What stands out at this site is a phenylalanine: a large, greasy ring on a target helix, with lysine and arginine close by in the sequence. The target is a heavy-metal-associated domain-containing protein from a Spirochaetaceae bacterium, and the binder is a nanobody. Both structure and binding here are a prediction model's output; no assay has tested either.

Target sequence: MEKTLLDMQGGTCTSCSIAIEHFAKRLKGISFVEVDRGKSRIYLEHDGDQANVDKVIEMVQRIGYDAWPAKQAEADQAAPASD

Starting nanobody: QVQLQESGGGLVQAGGSLRLSCAASGSILLDGPTGWYRQAPGKQREFVAISIEGDTDYAGSVKGRFTISRDNAKNTVYLQMNSLEPEDTAVYYCNVPYRRKEYWGQGTQVTVSA

Co-folded model of the target and the binder:
């Protein structure tokens, strides 16, 4: 299980966050997604297939934002409780 | 200038069907994420369905009964609602997240009687 944190340009709207989460959770290989609207970040847990992370970035861009990977140390700290 | 117009709401008996339509005008094309939400009296607006790039997702309470679809030639998105139940009673809103904004229609009332 790999952890990825994406920074996102611009404030996210509620329906934008919902769209991102529903899209990402249907990708095979993504086991968890959470959009943090307050920090403009997307947290992903996945099987390490970068293609799925890239698809999430592409979908964010289609809504009109941009997204890019944060440093791995920040992704490890952003992880929700393991329970 | 973007405008969303819902239609197709009304009164229906339990077990019945309705098809809601959302048409967009102006410079927006319904080729990106388009969703349906609903708000019952005294409750928070809740997610119903979303269409993203030919993929779809639904709230658990409507999965198997509701179908979102798209007609690109008419720039319109539909919500087919089958096997309606009284708890589906709500104002239904079309939503488009576009160019860093969220656009909503005025809503269409759906009332399902026992």
């Amino acid at each position: 299980m790999e952890k990825t944190l994406l920074d996102m340009q611009g404030g996210t709207c509620t329906s934008c966050s919902i769209a991102i989460e529903h899209f990402a959770k249907r990708l095979k290989g993504i086991s968890f997604v959470e959009v943090d609207r307050g920090k403009s970040r997307i947290y992903l847990e996945h099987d390490g297939d970068q293609a799925n992370v890239d698809k999430v970035i592409e979908m964010v861009q289609r809504i009109g934002y941009d997204a890019w990977p944060a440093k791995q140390a920040e992704a490890d700290q952003a992880a929700p409780a393991s329970d | 200038q973007v405008q969303l117009q819902e239609s197709g709401g009304g009164l229906v008996q339990a077990g019945g069907s309705l098809r809601l339509s959302c048409a967009a005008s102006g410079s927006i094309l319904l080729d990106g994420p388009t969703g349906w939400y609903r708000q019952a009296p005294g409750k928070q607006r809740e997610f119903v369905a979303i269409s993203i790039e030919g993929d779809t997702d639904y709230a658990g309470s409507v999965k198997g009964r509701f179908t979102i679809s798209r007609d690109n030639a008419k720039n319109t998105v539909y919500l087919q609602m089958n096997s309606l139940e009284p708890e589906d009673t709500a104002v239904y809103y079309c939503n488009v997240p576009y160019r860093r904004k969220e656009y909503w229609g005025q809503g269409t009332q759906v009332t399902v009687s026992a």

Residues are numbered sequentially along each chain, not by an antibody scheme. The ring is the target's Phe23. Around it lie Ala19 and His22 on the same helix, the basic Lys25 and Arg26, and Met59, Arg62 and Ile63 on a second helix. Cys13, Ser15 and Cys16 form a more polar edge.

In the starting design, the binder's CDR2 covered the middle. Ile50 and Ile52 lay against Ala19, Glu53 paired with Arg62, Asp55 with Arg26, and Asp57 with Lys25 and His22. Pro33 in CDR1 touched Met59 and Ile63. In CDR3, Asn95 and Glu102 hydrogen-bonded to Ser15, Pro97 sat on Cys16, and Arg100 reached Gly64 and Tyr65. This was the first working design.

## Round 1: N95I/P97Y/E102Y

This triple edit in CDR3 ranked worse than the working design, which stayed in place. Asn95 and Glu102 had both hydrogen-bonded to Ser15, while Pro97 rested on Cys16. The model could not place the new side chains with confidence, so their contacts are unknown. One likely factor is that isoleucine's side chain cannot hydrogen-bond as Asn95 did, but the three edits were never separated.

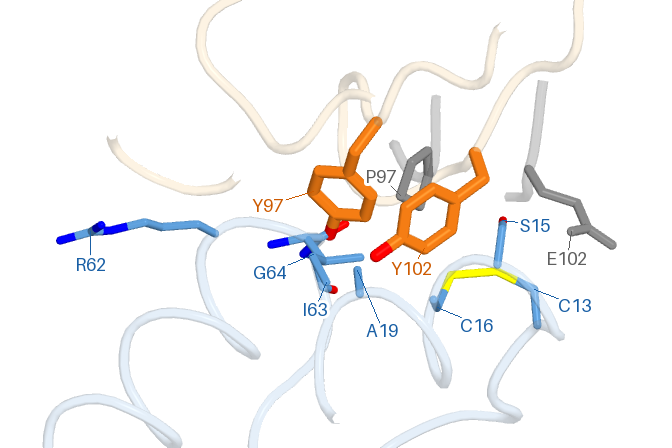
Close-up of P97Y/E102Y laid onto the earlier pose, with old side chains gray, new ones orange, and target residues including Cys13, Ser15 and Cys16 blue. Each close-up shows one of several predicted models, with close polar atoms joined by dashes; the text goes by what most predictions agree on, which may be fewer bonds.

## Round 2: D55M/D57L/N95R

With two CDR2 acids and a CDR3 asparagine replaced, predicted binding was weaker, and the edits were dropped. Asp55 had formed a salt bridge with Arg26; Asp57 had paired with Lys25 and hydrogen-bonded to His22; Asn95 had held Ser15. No trustworthy placement came back for the variant. Leu57 could not have kept the side-chain bond to His22, which may have contributed.

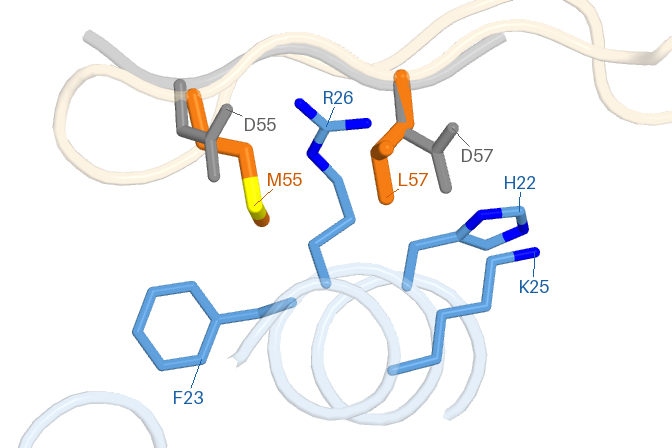
Close-up of D55M/D57L laid onto the earlier pose, near target residues His22, Phe23, Lys25 and Arg26.

## Round 3: P33V/E53M/E102R

Changing one residue in each CDR gave a design that ranked worse, so the working design was kept. Pro33 had touched Met59 and Ile63, Glu53 had bridged to Arg62, and Glu102 had bonded to Ser15 while resting on Cys13. Again the predicted pose was too uncertain to read. Arg102 reversed the charge of the glutamate, a plausible reason for trouble on that edge, though the other two edits may share the blame.

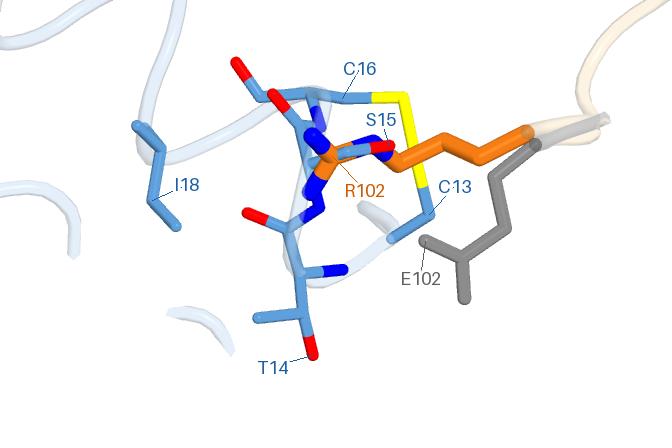
Close-up of E102R laid onto the earlier pose, near target residues Cys13, Ser15 and Cys16.

## Round 4: P97I

This single CDR3 edit ranked about level with the working design and was not carried forward. Pro97 had touched only Cys16; Ile97 reached Ser15 as well. Against that, Asp57 no longer rested on Arg26, and Arg99 lost its backbone-to-backbone hydrogen bond with Ile63. The wider reach of the isoleucine was probably offset by those losses.

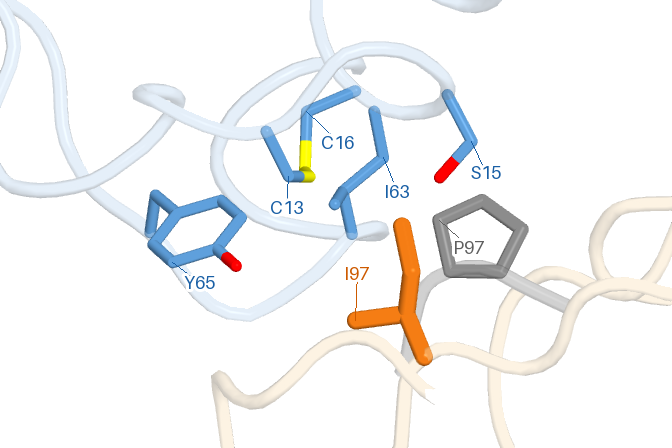
Close-up of P97I, near target residues Ser15 and Cys16.

## Round 5: I52L/D55E/P97I

The same CDR3 edit, now joined by two in CDR2, ranked better and became the working design. The binder shifted on the target. Leu52 met Phe23 and Ile63 where Ile52 had met Ala19, Phe23 and Met59. Glu55 kept the salt bridge to Arg26 and added contact with Phe23, and Ile97 touched Cys13, Ser15 and Cys16. Ile50 also reached Phe23, while Asp57 lost its salt bridge to Lys25. Fuller cover of Phe23 may explain the gain. P97I alone had made no difference, but the shares of the other two edits cannot be told apart.

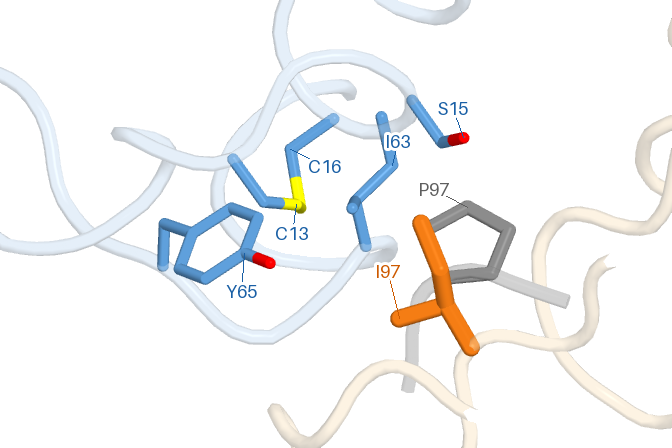
Close-up of P97I in the triple edit, near target residues Cys13, Ser15 and Cys16.

## Round 6: G32L/L52G/E53I

One CDR1 edit and two in CDR2 gave stronger predicted binding, and all three were carried forward. Position 32 had no steady target contact before or after. Gly52 kept only a slight touch on Phe23, where Leu52 had also met Ile63. Next to it, Glu53 had scarcely met Arg62, whereas Ile53 lay against Phe23, Met59, Arg62 and Ile63. Pro33 moved onto Phe23. A greasy side chain suits that mostly greasy pocket, so Ile53 is a likely contributor, though no variant isolated it.

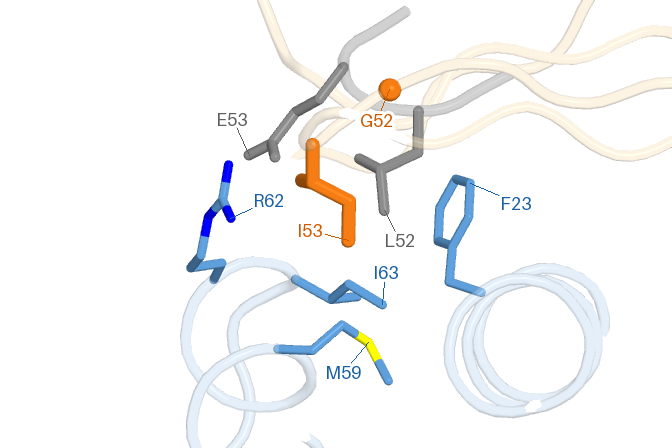
Close-up of L52G/E53I, near target residues Phe23, Met59, Arg62 and Ile63.

## Round 7: S51R/E55W/N95I

These edits, two in CDR2 and one in CDR3, ranked far worse, leaving the working design unchanged. Ser51 had only grazed Phe23, Glu55 had rested on it, and Asn95 had bonded to Ser15. The variant's pose could not be trusted. Arg51 brought positive charge to a site already rich in it, which may have hurt alongside the bulk of Trp55 and the loss of Asn95.

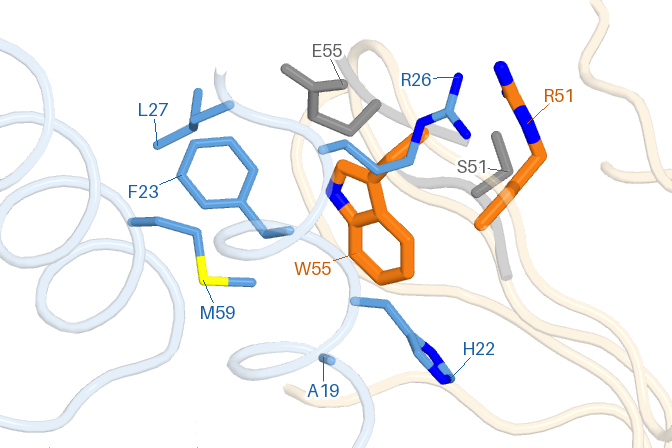
Close-up of S51R/E55W, near target residues Phe23, Arg26 and Leu27.

## Round 8: S51V/E55V/R100V

Three valines, two in CDR2 and one in CDR3, made predicted binding weaker, and none was kept. Val55 still covered Phe23 and touched Arg26. Val100 stayed against Gly64 and Tyr65 but gave up the hydrogen bond Arg100 had made to Gln9. Val51 made no steady contact. Meanwhile Pro33 and Ile50 came away from Phe23. That thinner cover of the ring is a reasonable explanation, but it cannot be pinned on one valine.

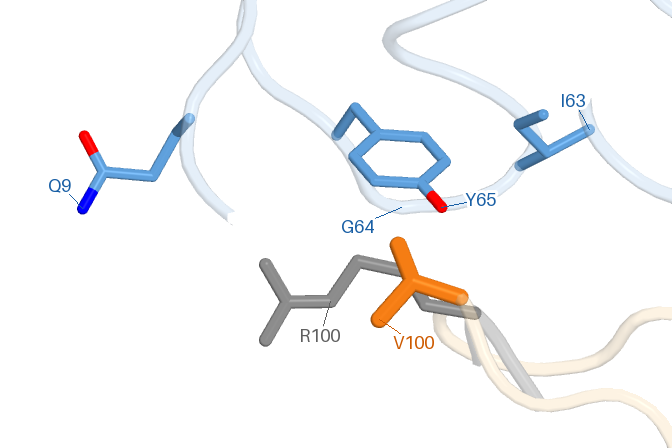
Close-up of R100V, near target residues Gln9, Ile63, Gly64 and Tyr65.

## Round 9: G52L

Putting leucine back at position 52 of CDR2, on its own, ranked far worse, and the glycine stayed. Leu52 did gain contact with Phe23 and Met59. Its neighbors paid for it: Pro33 and Ile50 left Phe23, and Ile53 left Ile63. With isoleucine now at 53, the larger side chain at 52 probably crowded the pocket.

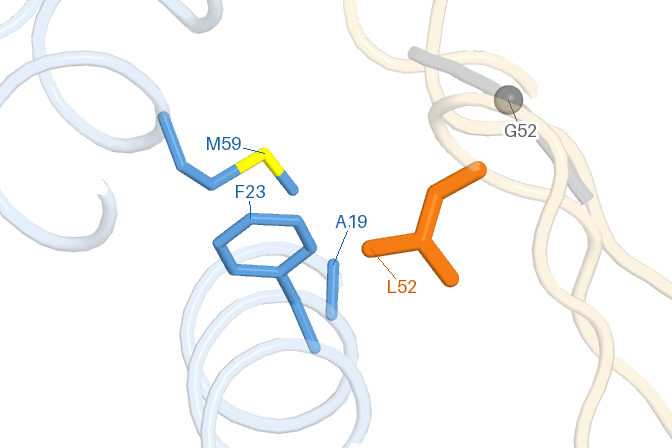
Close-up of G52L, near target residues Ala19, Phe23 and Met59.

## Round 10: P33W/I50W/G52M

Larger side chains at one CDR1 and two CDR2 positions ranked far worse, and the working design stood. Pro33 had rested on Phe23, Ile50 on Ala19 and Phe23, and Gly52 had made only marginal contact. The model offered no reliable pose for the replacements. Too much bulk around one ring is the simplest reading, with the three edits unresolved.

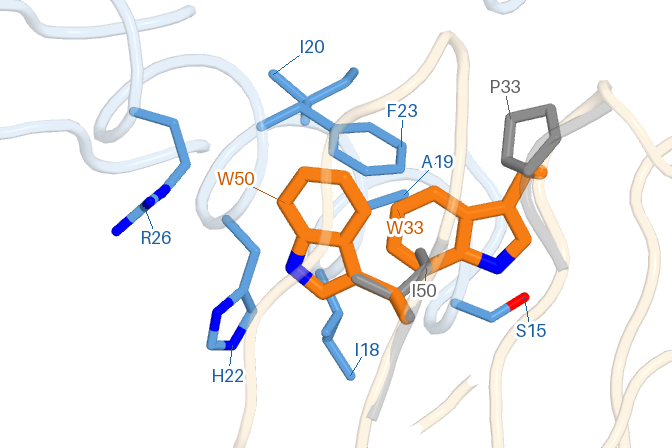
Close-up of P33W/I50W laid onto the earlier pose, near target residues Ala19, His22 and Phe23.

## Round 11: E55L

This lone CDR2 edit ranked better and was carried forward. Glu55 had lain against Phe23, its earlier salt bridge to Arg26 already gone. Leu55 kept the ring and added Leu27. An uncharged, greasy side chain likely fits better between two greasy neighbors.

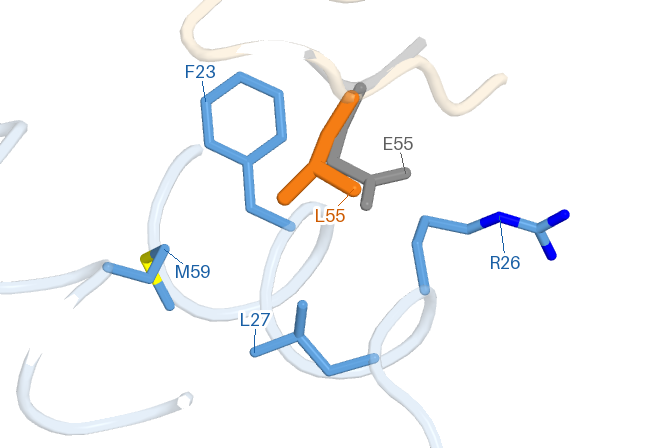
Close-up of E55L, near target residues Phe23, Arg26 and Leu27.

## Round 12: P33Y

Tyrosine at position 33 of CDR1 made predicted binding far weaker, so proline was retained. On paper Tyr33 gained: it touched Phe23 and Ile63, and its side chain hydrogen-bonded to the backbone of Met59. But Ile53 lost its backbone hydrogen bond to Arg62 and its contact with Ile63, and Leu55 lost Leu27. The larger side chain seems to have pushed its neighbors out of place.

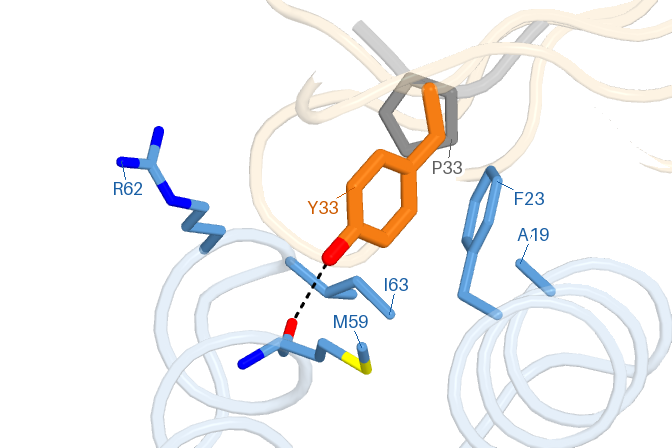
Close-up of P33Y, near target residues Phe23, Met59 and Ile63.

## Round 13: P33K

Lysine at the same CDR1 position also ranked far worse and was discarded. Pro33 had rested on Phe23; where Lys33 would go could not be predicted with confidence. A long, charged side chain is probably a poor replacement for a compact, greasy one beside that ring.

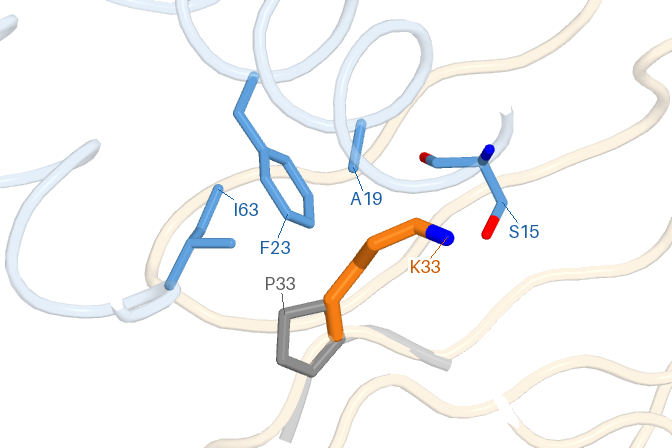
Close-up of P33K laid onto the earlier pose, near target residues Ala19, Phe23 and Ile63.

## Round 14: I53F/D57Q/E102V

Two CDR2 edits and one in CDR3 ranked far worse, and the working design was unchanged. Ile53 had filled the space among Phe23, Met59, Arg62 and Ile63; Asp57 had bonded to His22; Glu102 had bonded to both the side chain and backbone of Ser15. The new contacts could not be read reliably. Valine's side chain cannot make Glu102's hydrogen bonds, which may be part of the cost.

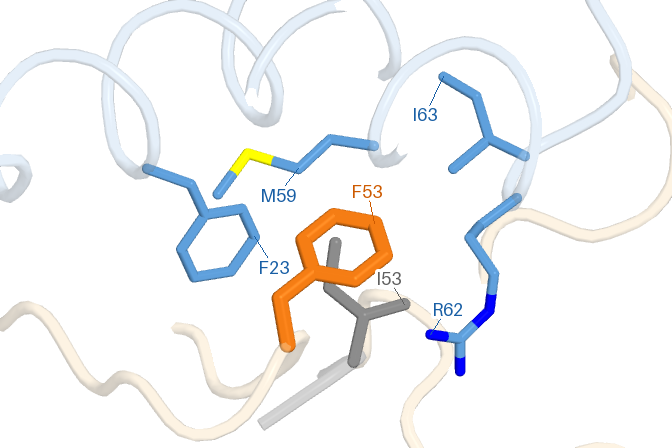
Close-up of I53F, near target residues Phe23, Met59, Arg62 and Ile63.

## Round 15: T34G/I53E/R100G

This set, with one edit in each CDR, gave weaker predicted binding and was not adopted. Position 34 had no steady target contact either way. Glu53 formed a salt bridge with Arg62 and still touched Phe23 and Met59, but lost Ile63, and the binder's Asp31 gave up its own bridge to Arg62. Gly100 kept only backbone hydrogen bonds, to Ile63 and Tyr65. The new charge at 53 may simply have replaced Asp31's while costing greasy contact.

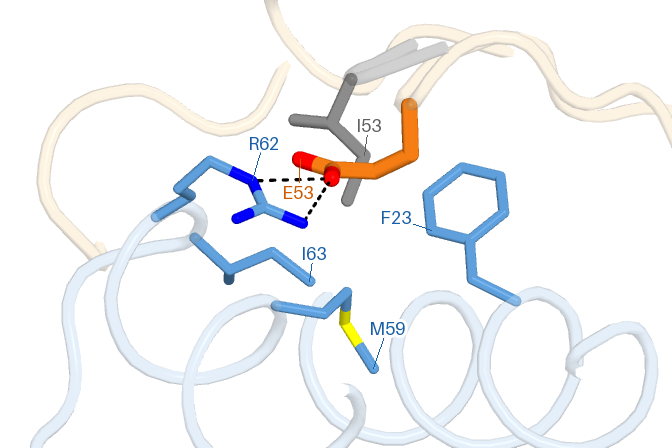
Close-up of I53E, near target residues Phe23, Met59, Arg62 and Ile63.

## Round 16: I53G/L55I/T56N

Three neighboring CDR2 edits ranked far worse, so none was kept. Gly53 only brushed Phe23 and Met59, where Ile53 had also covered Arg62 and Ile63. Ile55 held Phe23 but exchanged Leu27 for Arg26. Asn56 lost the backbone hydrogen bond that Thr56 had made to Arg26. With no side chain to fill the pocket, Gly53 was probably costly, though the edits were not separated.

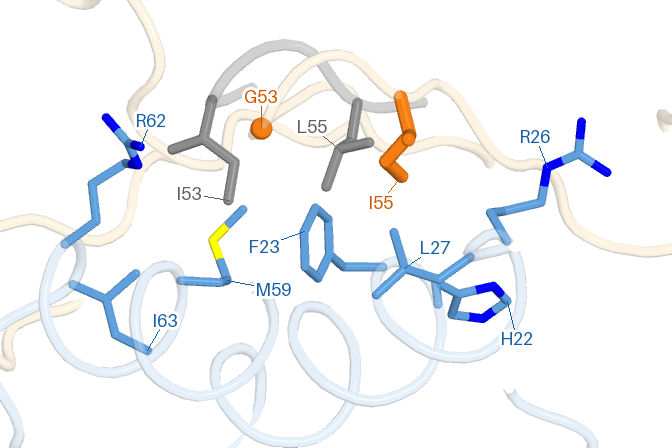
Close-up of I53G/L55I, near target residues Phe23, Leu27, Met59 and Arg62.

## Round 17: S51D

Aspartate at position 51 of CDR2, tried alone, ranked far worse, and serine stayed. Ser51 had made light contact with Phe23; Asp51 made none that held. Pro33 and Ile50 also left the ring, and Ile53 lost its backbone bond to Arg62. A charge near so greasy a patch is a likely cause.

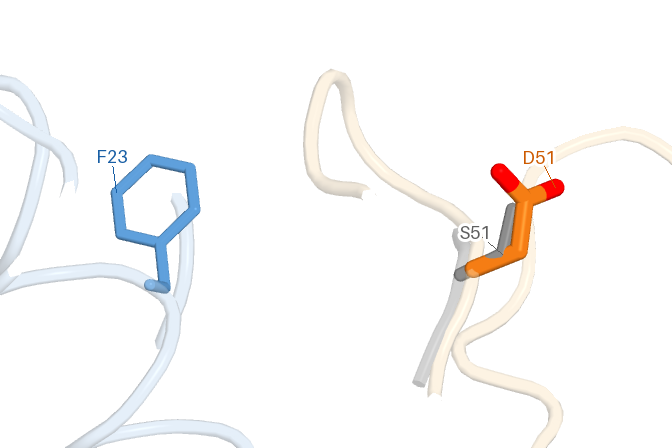
Close-up of S51D, near target residue Phe23.

## Round 18: G52L/I53E/R100G

Two CDR2 edits and one in CDR3 ranked worse, and the working design held. Leu52 lay on Phe23, and Glu53 bridged to Arg62 but no longer touched Phe23, Met59 or Ile63. Gly100 lost Gly64 and Tyr65, keeping a backbone-to-backbone bond with Ile63. Pro33 left Phe23 and Leu55 left Leu27. The salt bridge probably did not repay the lost greasy contact.

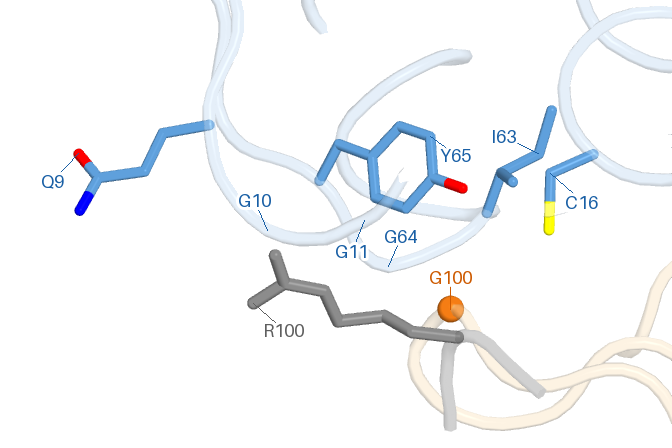
Close-up of R100G, near target residues Ile63, Gly64 and Tyr65.

## The best design

The round 11 design remained the best. It carried G32L/I52G/E53I/D55L/P97I relative to the start and ranked far better, with moderate confidence in its predicted interface.

Best design: QVQLQESGGGLVQAGGSLRLSCAASGSILLDLPTGWYRQAPGKQREFVAISGIGLTDYAGSVKGRFTISRDNAKNTVYLQMNSLEPEDTAVYYCNVIYRRKEYWGQGTQVTVSA

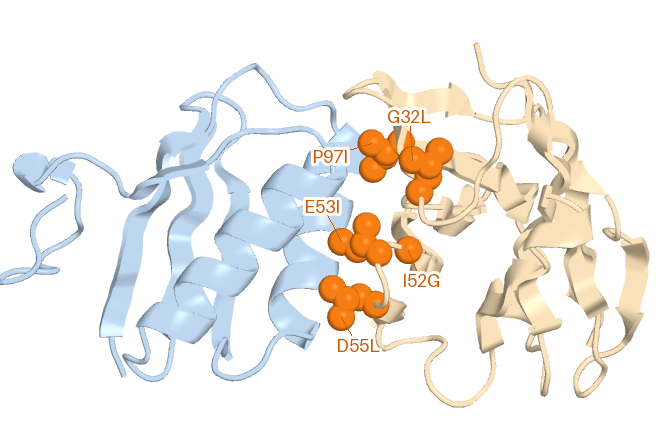
The whole complex, with the target in pale blue, the binder in pale orange, and the side chains that differ from the start as orange spheres.

## What this target wants from a binder

The predictions favored a greasy CDR2 around Phe23, built from side chains that fit together. Position 55 did best with leucine, which reached Leu27 as well; that edit was tested alone. Position 53 favored isoleucine among Phe23, Met59 and Ile63, while glutamate, glycine and phenylalanine there all came in worse sets. Position 52 favored glycine once Ile53 was present, since leucine alone ranked far worse.

Position 33 favored a small, rigid proline: tyrosine and lysine each failed alone in the predictions. Position 51 favored serine, and aspartate alone was strongly disfavored.

At the polar edge, the predictions favored keeping Asn95 and Glu102, which hydrogen-bond to Ser15, and Asp57, which does the same with His22. Every set that changed them ranked worse, though always with other edits present. Arg100, against Gly64 and Tyr65, carries the same lesson and the same doubt. Position 97 tolerated isoleucine in place of proline.

What to avoid, on this evidence, is extra bulk at 33 or 52 and new charge at 51. Added contacts were no guarantee either: Leu52 and Tyr33 both gained some of their own while their neighbors lost theirs. A new side chain is best judged by what it does to the whole cluster around Phe23.